# Designing a nanobody against an mRNA interferase

How can one binder satisfy a surface where nonpolar side chains lie among lysines, arginines and exposed backbone groups? Covering the nonpolar parts displaces water, but any polar group buried along the way needs a new partner. This is the problem posed by the target, an mRNA interferase from Deinococci.

Target sequence: MKQPASESATLERGQIVLVDFGERGQAEVSFKRPAVVVTNNFANYYAPLVTVIPITSQGLDNIYPMQLLLPYTQTGLPKDSKAQVELIGHIRKDRIVRPVGRLSAELLGELDRRIREHLAL

Starting nanobody: QVQLQESGGGLVQAGGSLRLSCAASGSIFSGSFMGWYRQAPGKQRELLASITRNGLPDYADSVKDRFTISRDNAKNTVYLQINSLKPEDTAVYYCNSDVLLSNDLYETYWGQGTQVTVSS

Co-folded model of the target and the binder:
């Protein structure tokens, strides 16, 4: 099995990345969606999988307690969005297209609280 | 409809500098993430730098000391300043954009590329 030689910039916890859903890459339109990286930086460097929390610009009139509002002025995203902690999951690192933003330390701290509450930690 | 056009490549001596430009047309520029990639012969395309609509840059570790991305919203243009060039920087440099479609879906557009050749 041949491994691609390409790698993105080093991933860091709190970065917002575009994720490529490769199964859809055979369609005429390649679909990419943003997510925030929440895996520790040691794992981000060494592991083939990272843990992310998906981001959506939909449903902002209904932000649940485990979700976090992400103002576009504080993230670099084109619209106000929310992080959906309830959808926390893993992706392969090679599905990450590139970084497109980053949470401030304050926003990342707020996200951490929601993760702890949602997971009962 | 999105169109991207790179310019500013060429032949340069090692240690030299170039400023690459990427002009975007249509409505792409205001709602998009812009970035620069390069691809050397026989190698995978690599991400060098990206910039958000607010001008927040991010760089690959391999180039962060030498490359600077910027955007000029009045001219719908993104720049890549590439300094202290080495022969291993020889590649085709591509501008790209990820544009938000409806919902949370992004679509990628590529320019045709501009050749940078660094002589020793």
């Amino acid at each position: 099995m041949k491994q691609p030689a390409s790698e993105s910039a080093t991933l860091e916890r709190g970065q917002i990345v575009l994720v490529d859903f490769g199964e859809r890459g055979q369609a005429e339109v390649s679909f990419k969606r943003p997510a925030v990286v929440v895996t520790n930086n040691f794992a981000n460097y060494y592991a083939p999988l990272v843990t992310v929390i998906p981001i959506t610009s939909q449903g902002l009139d209904n932000i649940y307690p485990m979700q976090l509002l992400l103002p576009y002025t504080q993230t670099g995203l084109p619209k106000d969005s929310k992080a959906q902690v309830e959808l926390i999951g893993h992706i392969r690192k090679d599905r990450i297209v590139r970084p497109v933003g980053r949470l401030s330390a304050e926003l990342l701290g707020e996200l951490d609280r929601r993760i702890r509450e949602h997971l009962a930690l | 409809q999105v169109q991207l056009q790179e310019s500013g490549g060429g032949l340069v001596q090692a240690g030299g500098s170039l400023r690459l430009s990427c002009a975007a047309s249509g409505s792409i520029f205001s709602g998009s993430f812009m970035g620069w990639y390069r691809q050397a012969p026989g190698k995978q395309r690599e991400l060098l730098a990206s910039i958000t609509r607010n001008g927040l840059p991010d760089y690959a570790d391999s180039v962060k000391d030498r490359f600077t991305i910027s955007r000029d919203n009045a001219k719908n243009t993104v720049y890549l300043q590439i300094n202290s060039l080495k022969p291993e920087d020889t590649a085709v440099y591509y501008c790209n954009s990820d544009v938000l479609l409806s919902n949370d879906l992004y679509e990628t557009y590529w320019g045709q590329g501009t050749q940078v050749t660094v002589s020793s």

All structures and binding effects described here are computed, and none has been measured in an experiment. Residues are numbered sequentially along each chain, without an antibody numbering scheme. Each step makes one or two mutations in the parent, the best design so far, and is compared with it.

## The CDR loops and their target contacts

What does S50D/L105M do to the starting design?

Predicted binding is about the same, so the parent stays. In CDR2, Ser50 hydrogen-bonds to the backbone of target Pro99, whereas Asp50 only grazes target Arg98, and binder Leu47, Asp58 and Asp61 lose contacts. In CDR3, Met105 keeps leucine's packing against target Phe31 and also reaches Arg33. The gain may offset the losses.

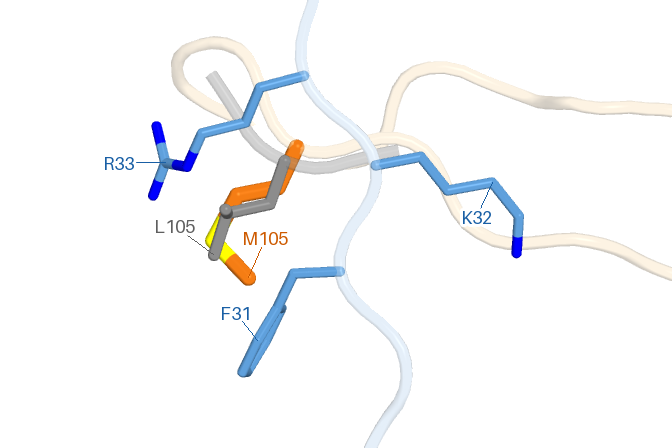
L105M beside target Phe31, Lys32 and Arg33, with the old side chain gray, the new one orange and target residues blue. Dashes in these pictures mark polar contacts in a single prediction; the discussion ignores those that don't recur across predictions.

How does F33L/R53K fare?

It is predicted to impair binding. The parent's Phe33, in CDR1, rests against target Leu77, Pro78 and Val100, while its Arg53, in CDR2, only brushes the target. The variant cannot be placed reliably. Leucine may fill the nonpolar patch less well than a ring, though either mutation could be responsible.

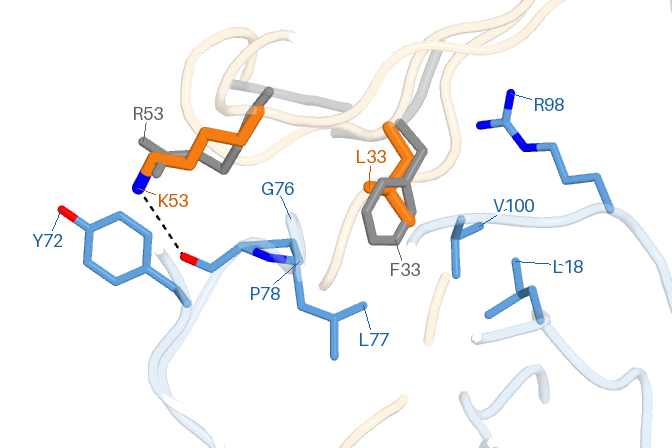
F33L/R53K near target Tyr72, Leu77, Pro78 and Val100.

What follows from R53M/D104H?

Predicted binding hardly changes, and the parent is kept. In CDR3, Asp104 forms a salt bridge with target Arg33 and hydrogen bonds with Thr56 and Ser57. His104 still bonds to Thr56 but merely packs against Arg33. Binder Ser50 loses its hydrogen bond, while Met53, Leu101 and Asn103 gain contacts with target Pro78, Phe31 and Ser57, respectively, which may compensate.

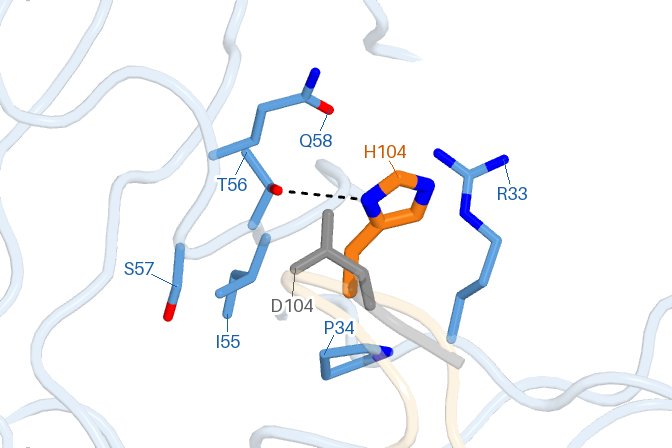
D104H with target Arg33, Thr56, Ser57 and Gln58.

What is the effect of Y59L/L100I?

The pair is predicted to impair binding. Binder Tyr59, in CDR2, has no steady target contact, while Leu100, in CDR3, lies against target Pro78 and Lys79. No dependable bound structure emerges. Isoleucine's branch near the backbone might fit poorly, or Tyr59 might support the nanobody itself.

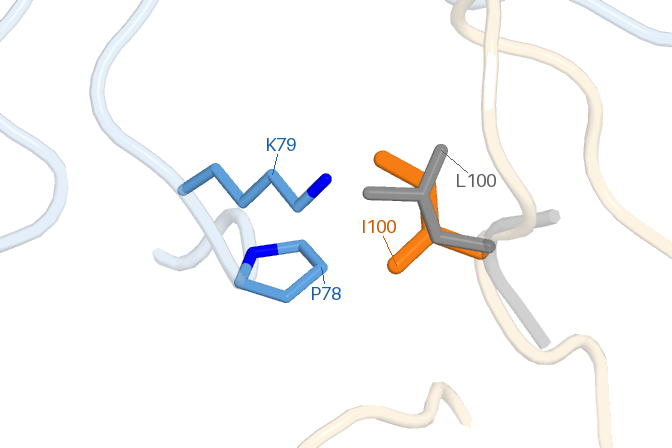
L100I beside target Pro78 and Lys79.

And L100S on its own?

This mutation is also predicted to impair binding. Ser100 loses the packing against target Pro78 and scarcely reaches Lys79, and binder Leu47, Ser50 and Asp61 lose contacts too. Leucine's size and shape probably suit the proline ring and the hydrocarbon stretch of the lysine.

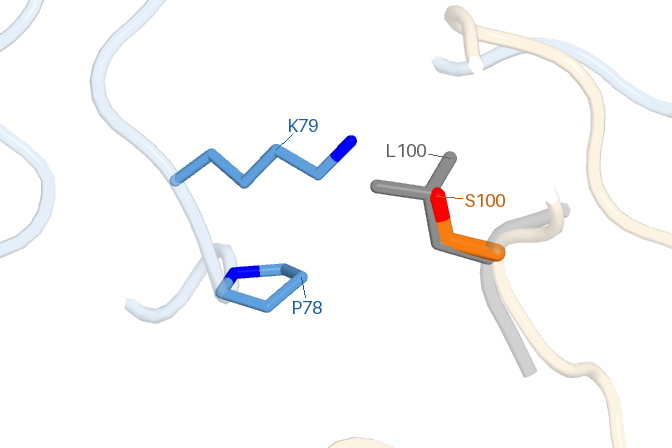
L100S beside target Pro78 and Lys79.

## Around target Arg98 and Leu18

What happens with G35E in CDR1?

It is predicted to impair binding severely. Binder Gly35 just touches target Arg98, so glutamate might seem to offer a salt bridge, yet the variant has no reliable placement. A plausible explanation is that there is too little room for a long, charged side chain.

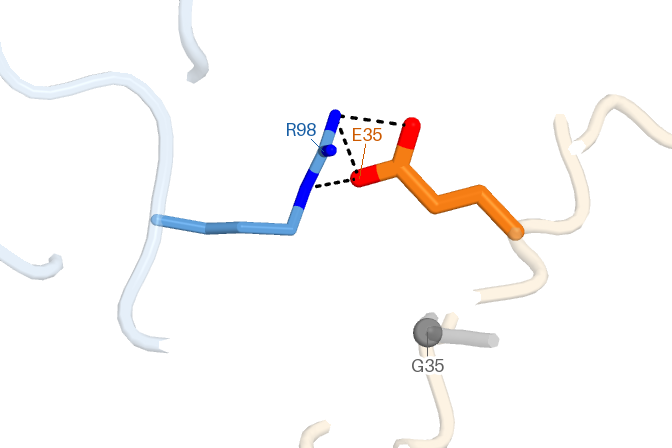
G35E next to target Arg98.

How does the design respond to Y106Q in CDR3?

Predicted binding is greatly impaired. Binder Tyr106 packs against target Leu18, Lys32, Pro34 and Pro78, and its backbone hydrogen-bonds to that of Lys32. The variant's contacts are uncertain. Glutamine could in principle keep the backbone bond, so the likelier loss is the broad ring that spans several target segments.

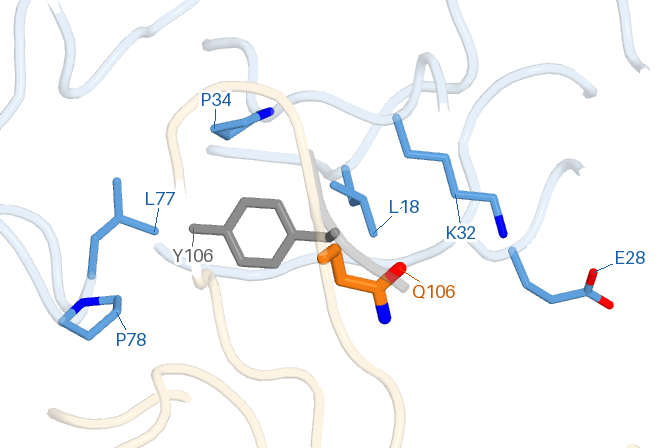
Y106Q among target Leu18, Lys32, Pro34 and Pro78.

What does S50E do?

A large impairment of binding is predicted, with no trustworthy model of the complex. The mutation removes the hydroxyl that bonds to the backbone of target Pro99. Aspartate also lacks that group but is tolerated alongside L105M, so glutamate's extra length may matter more than the missing bond.

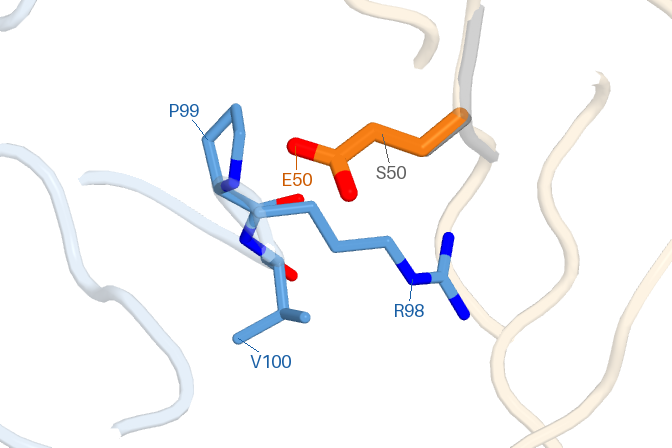
S50E laid onto the parent's pose, near target Arg98, Pro99 and Val100.

Where does F33I/D58N lead?

This step is predicted to impair binding sharply, and the bound arrangement becomes uncertain. It removes the binder's ring from target Leu77, Pro78 and Val100 and neutralizes Asp58, a CDR2 residue lying against target Pro99. Together with F33L/R53K, it suggests that aliphatic residues replace Phe33 poorly, although neither step isolates that position.

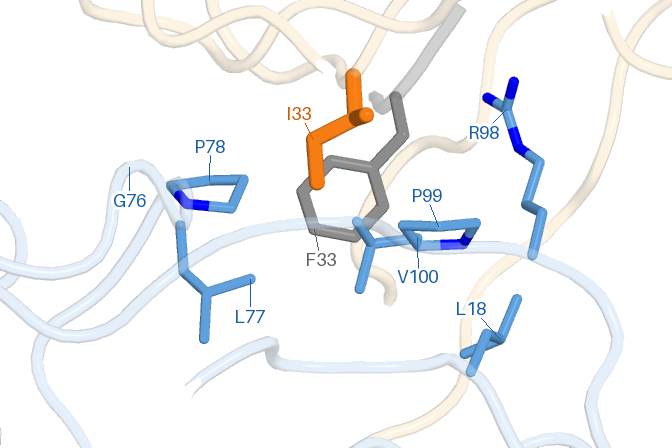
F33I near target Leu77, Pro78 and Val100.

What comes of D98S/Y106E?

These CDR3 mutations are predicted to impair binding greatly. The parent's Asp98 packs against target Leu18 and forms a salt bridge with target Arg98, which serine cannot reproduce. Glu106 puts a charge where the binder's tyrosine meets largely nonpolar surface. The variant cannot be positioned with confidence, and since Y106Q alone is so damaging, the cost of D98S remains unknown.

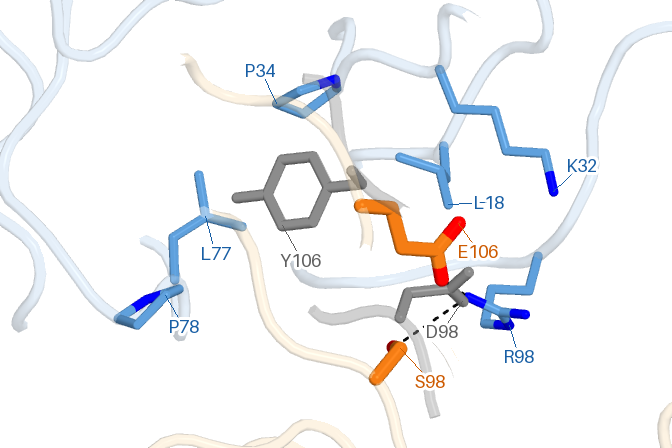
D98S/Y106E with target Leu18, Lys32, Pro34, Pro78 and Arg98.

How does G35E/D104L compare with the parent?

It is predicted to impair binding, again without a reliable structure. Glu35 may crowd target Arg98, and Leu104 cannot make aspartate's polar bonds to target Arg33, Thr56 and Ser57. The contacts do not explain why the penalty is smaller than for G35E alone.

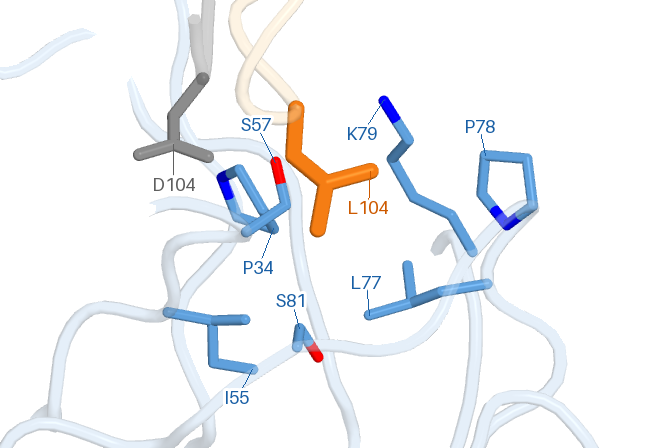
D104L with target Pro34, Ile55, Ser57 and Lys79.

## The CDR3 and CDR2 flanks

What does L105N change?

It is predicted to improve binding greatly, and this design becomes the parent. Like leucine, Asn105 packs against target Phe31, but it also hydrogen-bonds to the backbone of Ser30 and Lys32. Its short amide probably satisfies groups that a hydrocarbon cannot. Elsewhere, binder Arg53 and Asn54 gain contacts with target Gly76, and binder Asp104 with target Gln58, while binder Asp61 loses its bond to target Thr10.

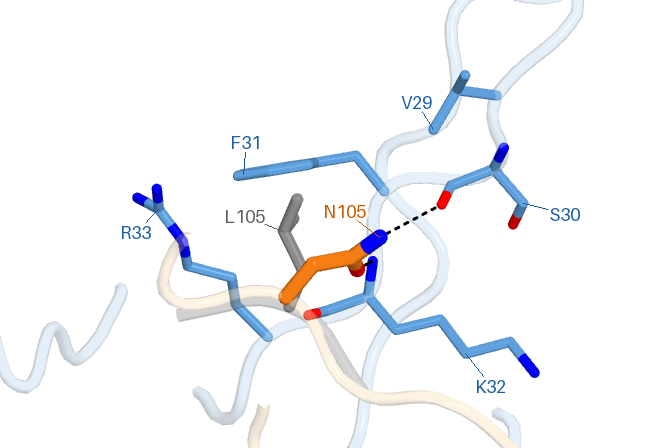
L105N beside target Ser30, Phe31 and Lys32.

With Asn105 in place, what does T52N/T108S do?

The pair is predicted to improve binding, and both mutations are carried forward. In CDR2, Asn52 keeps threonine's packing against target Gly76 and adds a hydrogen bond to the Val100 backbone. In CDR3, Ser108 preserves the bond to target Lys32. Binder Asn54 and Leu56 gain contacts with target Tyr72 and Gly101, respectively, as binder Ser50 loses its bond. The new contacts cluster in CDR2, but neither mutation is tested alone.

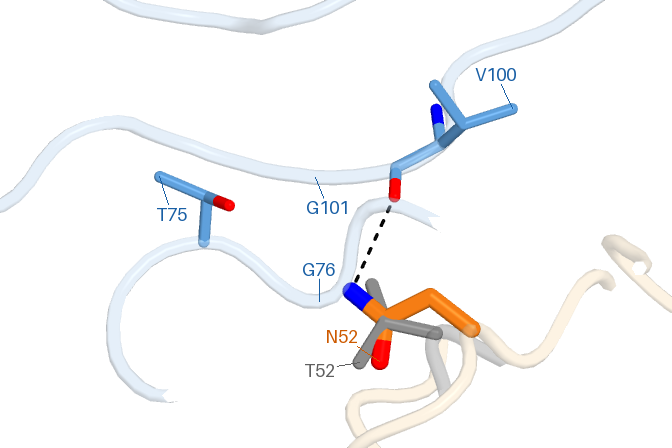
T52N near target Gly76, Val100 and Gly101.

What is the result of R53Y/N105E?

This step is predicted to impair binding severely. In the parent, Arg53 now hydrogen-bonds to the backbone of target Gly76 and Pro78. Tyr53 retains packing against target Tyr72 and Pro78 but makes neither bond. Likewise, Glu105 still lies against target Phe31 but loses the bonds to Ser30 and Lys32, perhaps because a carboxylate cannot donate hydrogen bonds. Binder Asn54 and Leu56 also lose contacts, so both flanks may contribute.

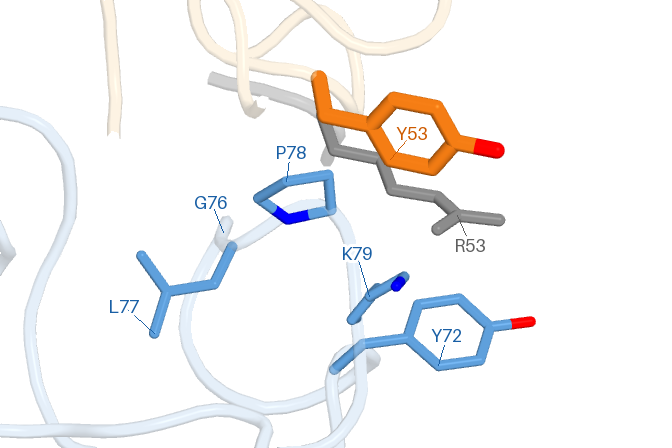
R53Y with target Tyr72, Gly76 and Pro78.

How does L56Q/D58F fare in CDR2?

Binding is predicted to improve, and the pair joins the parent. Gln56 gives up leucine's packing against target Gly101 and only skims Thr75. Phe58 covers target Pro99, Val100 and Gly101, where aspartate packs only against Pro99. Binder Ser50 and Asp61 regain their hydrogen bonds, while Arg53 loses its bond to target Gly76. A flat ring plausibly suits this strand, though the two mutations' effects cannot be separated.

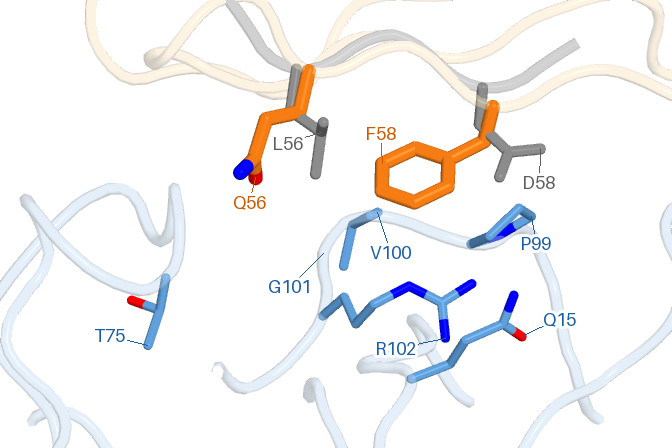
L56Q/D58F with target Thr75, Pro99, Val100 and Gly101.

## The aromatic residues beside target Pro78

What happens with N54W/Y106M?

Predicted binding is greatly impaired, and no dependable complex emerges. The parent's Asn54, in CDR2, hydrogen-bonds to the backbone of target Tyr72 and Thr73, an arrangement that bulky tryptophan is unlikely to copy. Met106 is nonpolar but lacks the ring that lies among target Leu18, Pro34 and Pro78. Either change could account for the result.

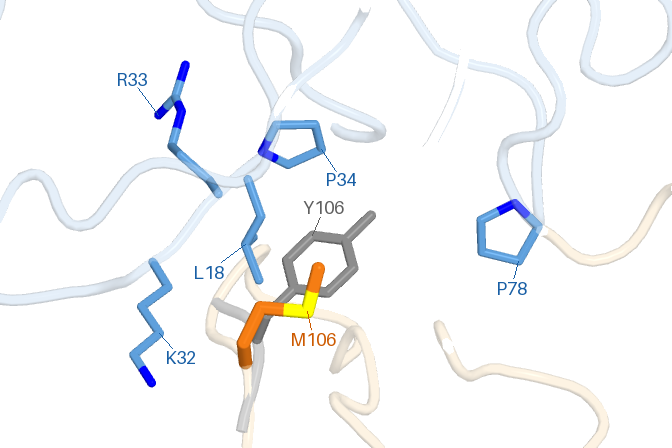
Y106M among target Leu18, Lys32, Arg33, Pro34 and Pro78.

What does F33W do?

It is predicted to impair binding, so the parent stays. Trp33 keeps phenylalanine's contacts with target Leu77, Pro78 and Val100, adds Leu18 and Pro34, and hydrogen-bonds to the Gly76 backbone. These contacts do not explain the outcome. The larger ring may strain the fit, and touching more residues evidently does not ensure better predicted binding.

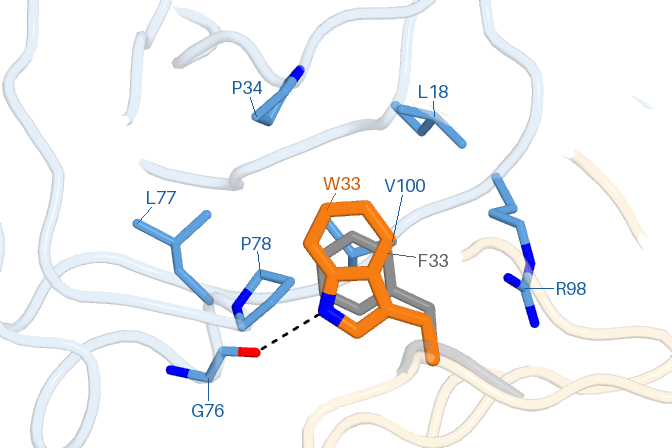
F33W among target Leu18, Pro34, Gly76, Leu77, Pro78 and Val100.

## The whole interface

The best design carries T52N/L56Q/D58F/L105N/T108S. Together these mutations are predicted to improve binding greatly over the start, and the interface is modelled with confidence.

Its sequence: QVQLQESGGGLVQAGGSLRLSCAASGSIFSGSFMGWYRQAPGKQRELLASINRNGQPFYADSVKDRFTISRDNAKNTVYLQINSLKPEDTAVYYCNSDVLLSNDNYESYWGQGTQVTVSS

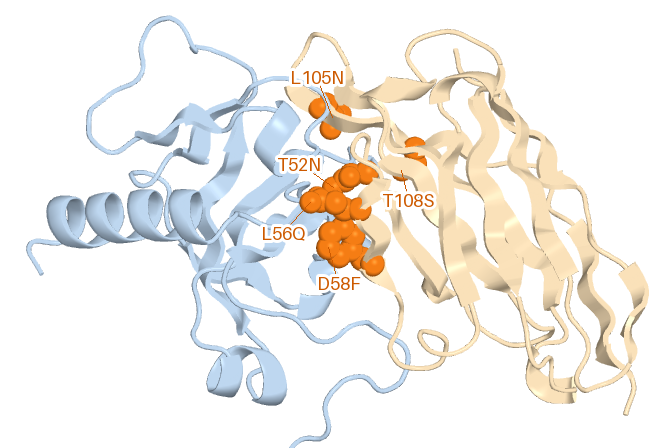
The final complex, with the target pale blue, the binder pale orange and side chains that differ from the start as orange spheres.

The predictions favor a binder with closely fitted nonpolar side chains around target Pro78. Binder Phe33 covers target Leu77 and Val100, Tyr106 reaches target Leu18 and Pro34, and Leu100 lies against target Lys79. Every step that changes one of these three impairs predicted binding, even when the replacement is chemically similar.

Around that center, they favor short polar side chains that bond to the target's backbone. Binder Asn105 is the clearest case, because a single mutation isolates its benefit. Asn52 and Asn54 follow the same pattern, and Phe58 adds a ring along target Pro99 to Gly101, though the evidence for these comes from paired mutations. Binder Asp98 and Asp104 pair with target Arg98 and Arg33, respectively, but neither is shown to be essential, and histidine is tolerated at 104 alongside R53M.

The predictions argue against adding acids simply because the site carries positive charge: glutamate at binder position 35 or 50 is strongly disfavored despite the nearby target Arg98. They favor keeping those two positions small, preserving the side chains at 33, 100 and 106, and offering the target's exposed backbone an amide at 105.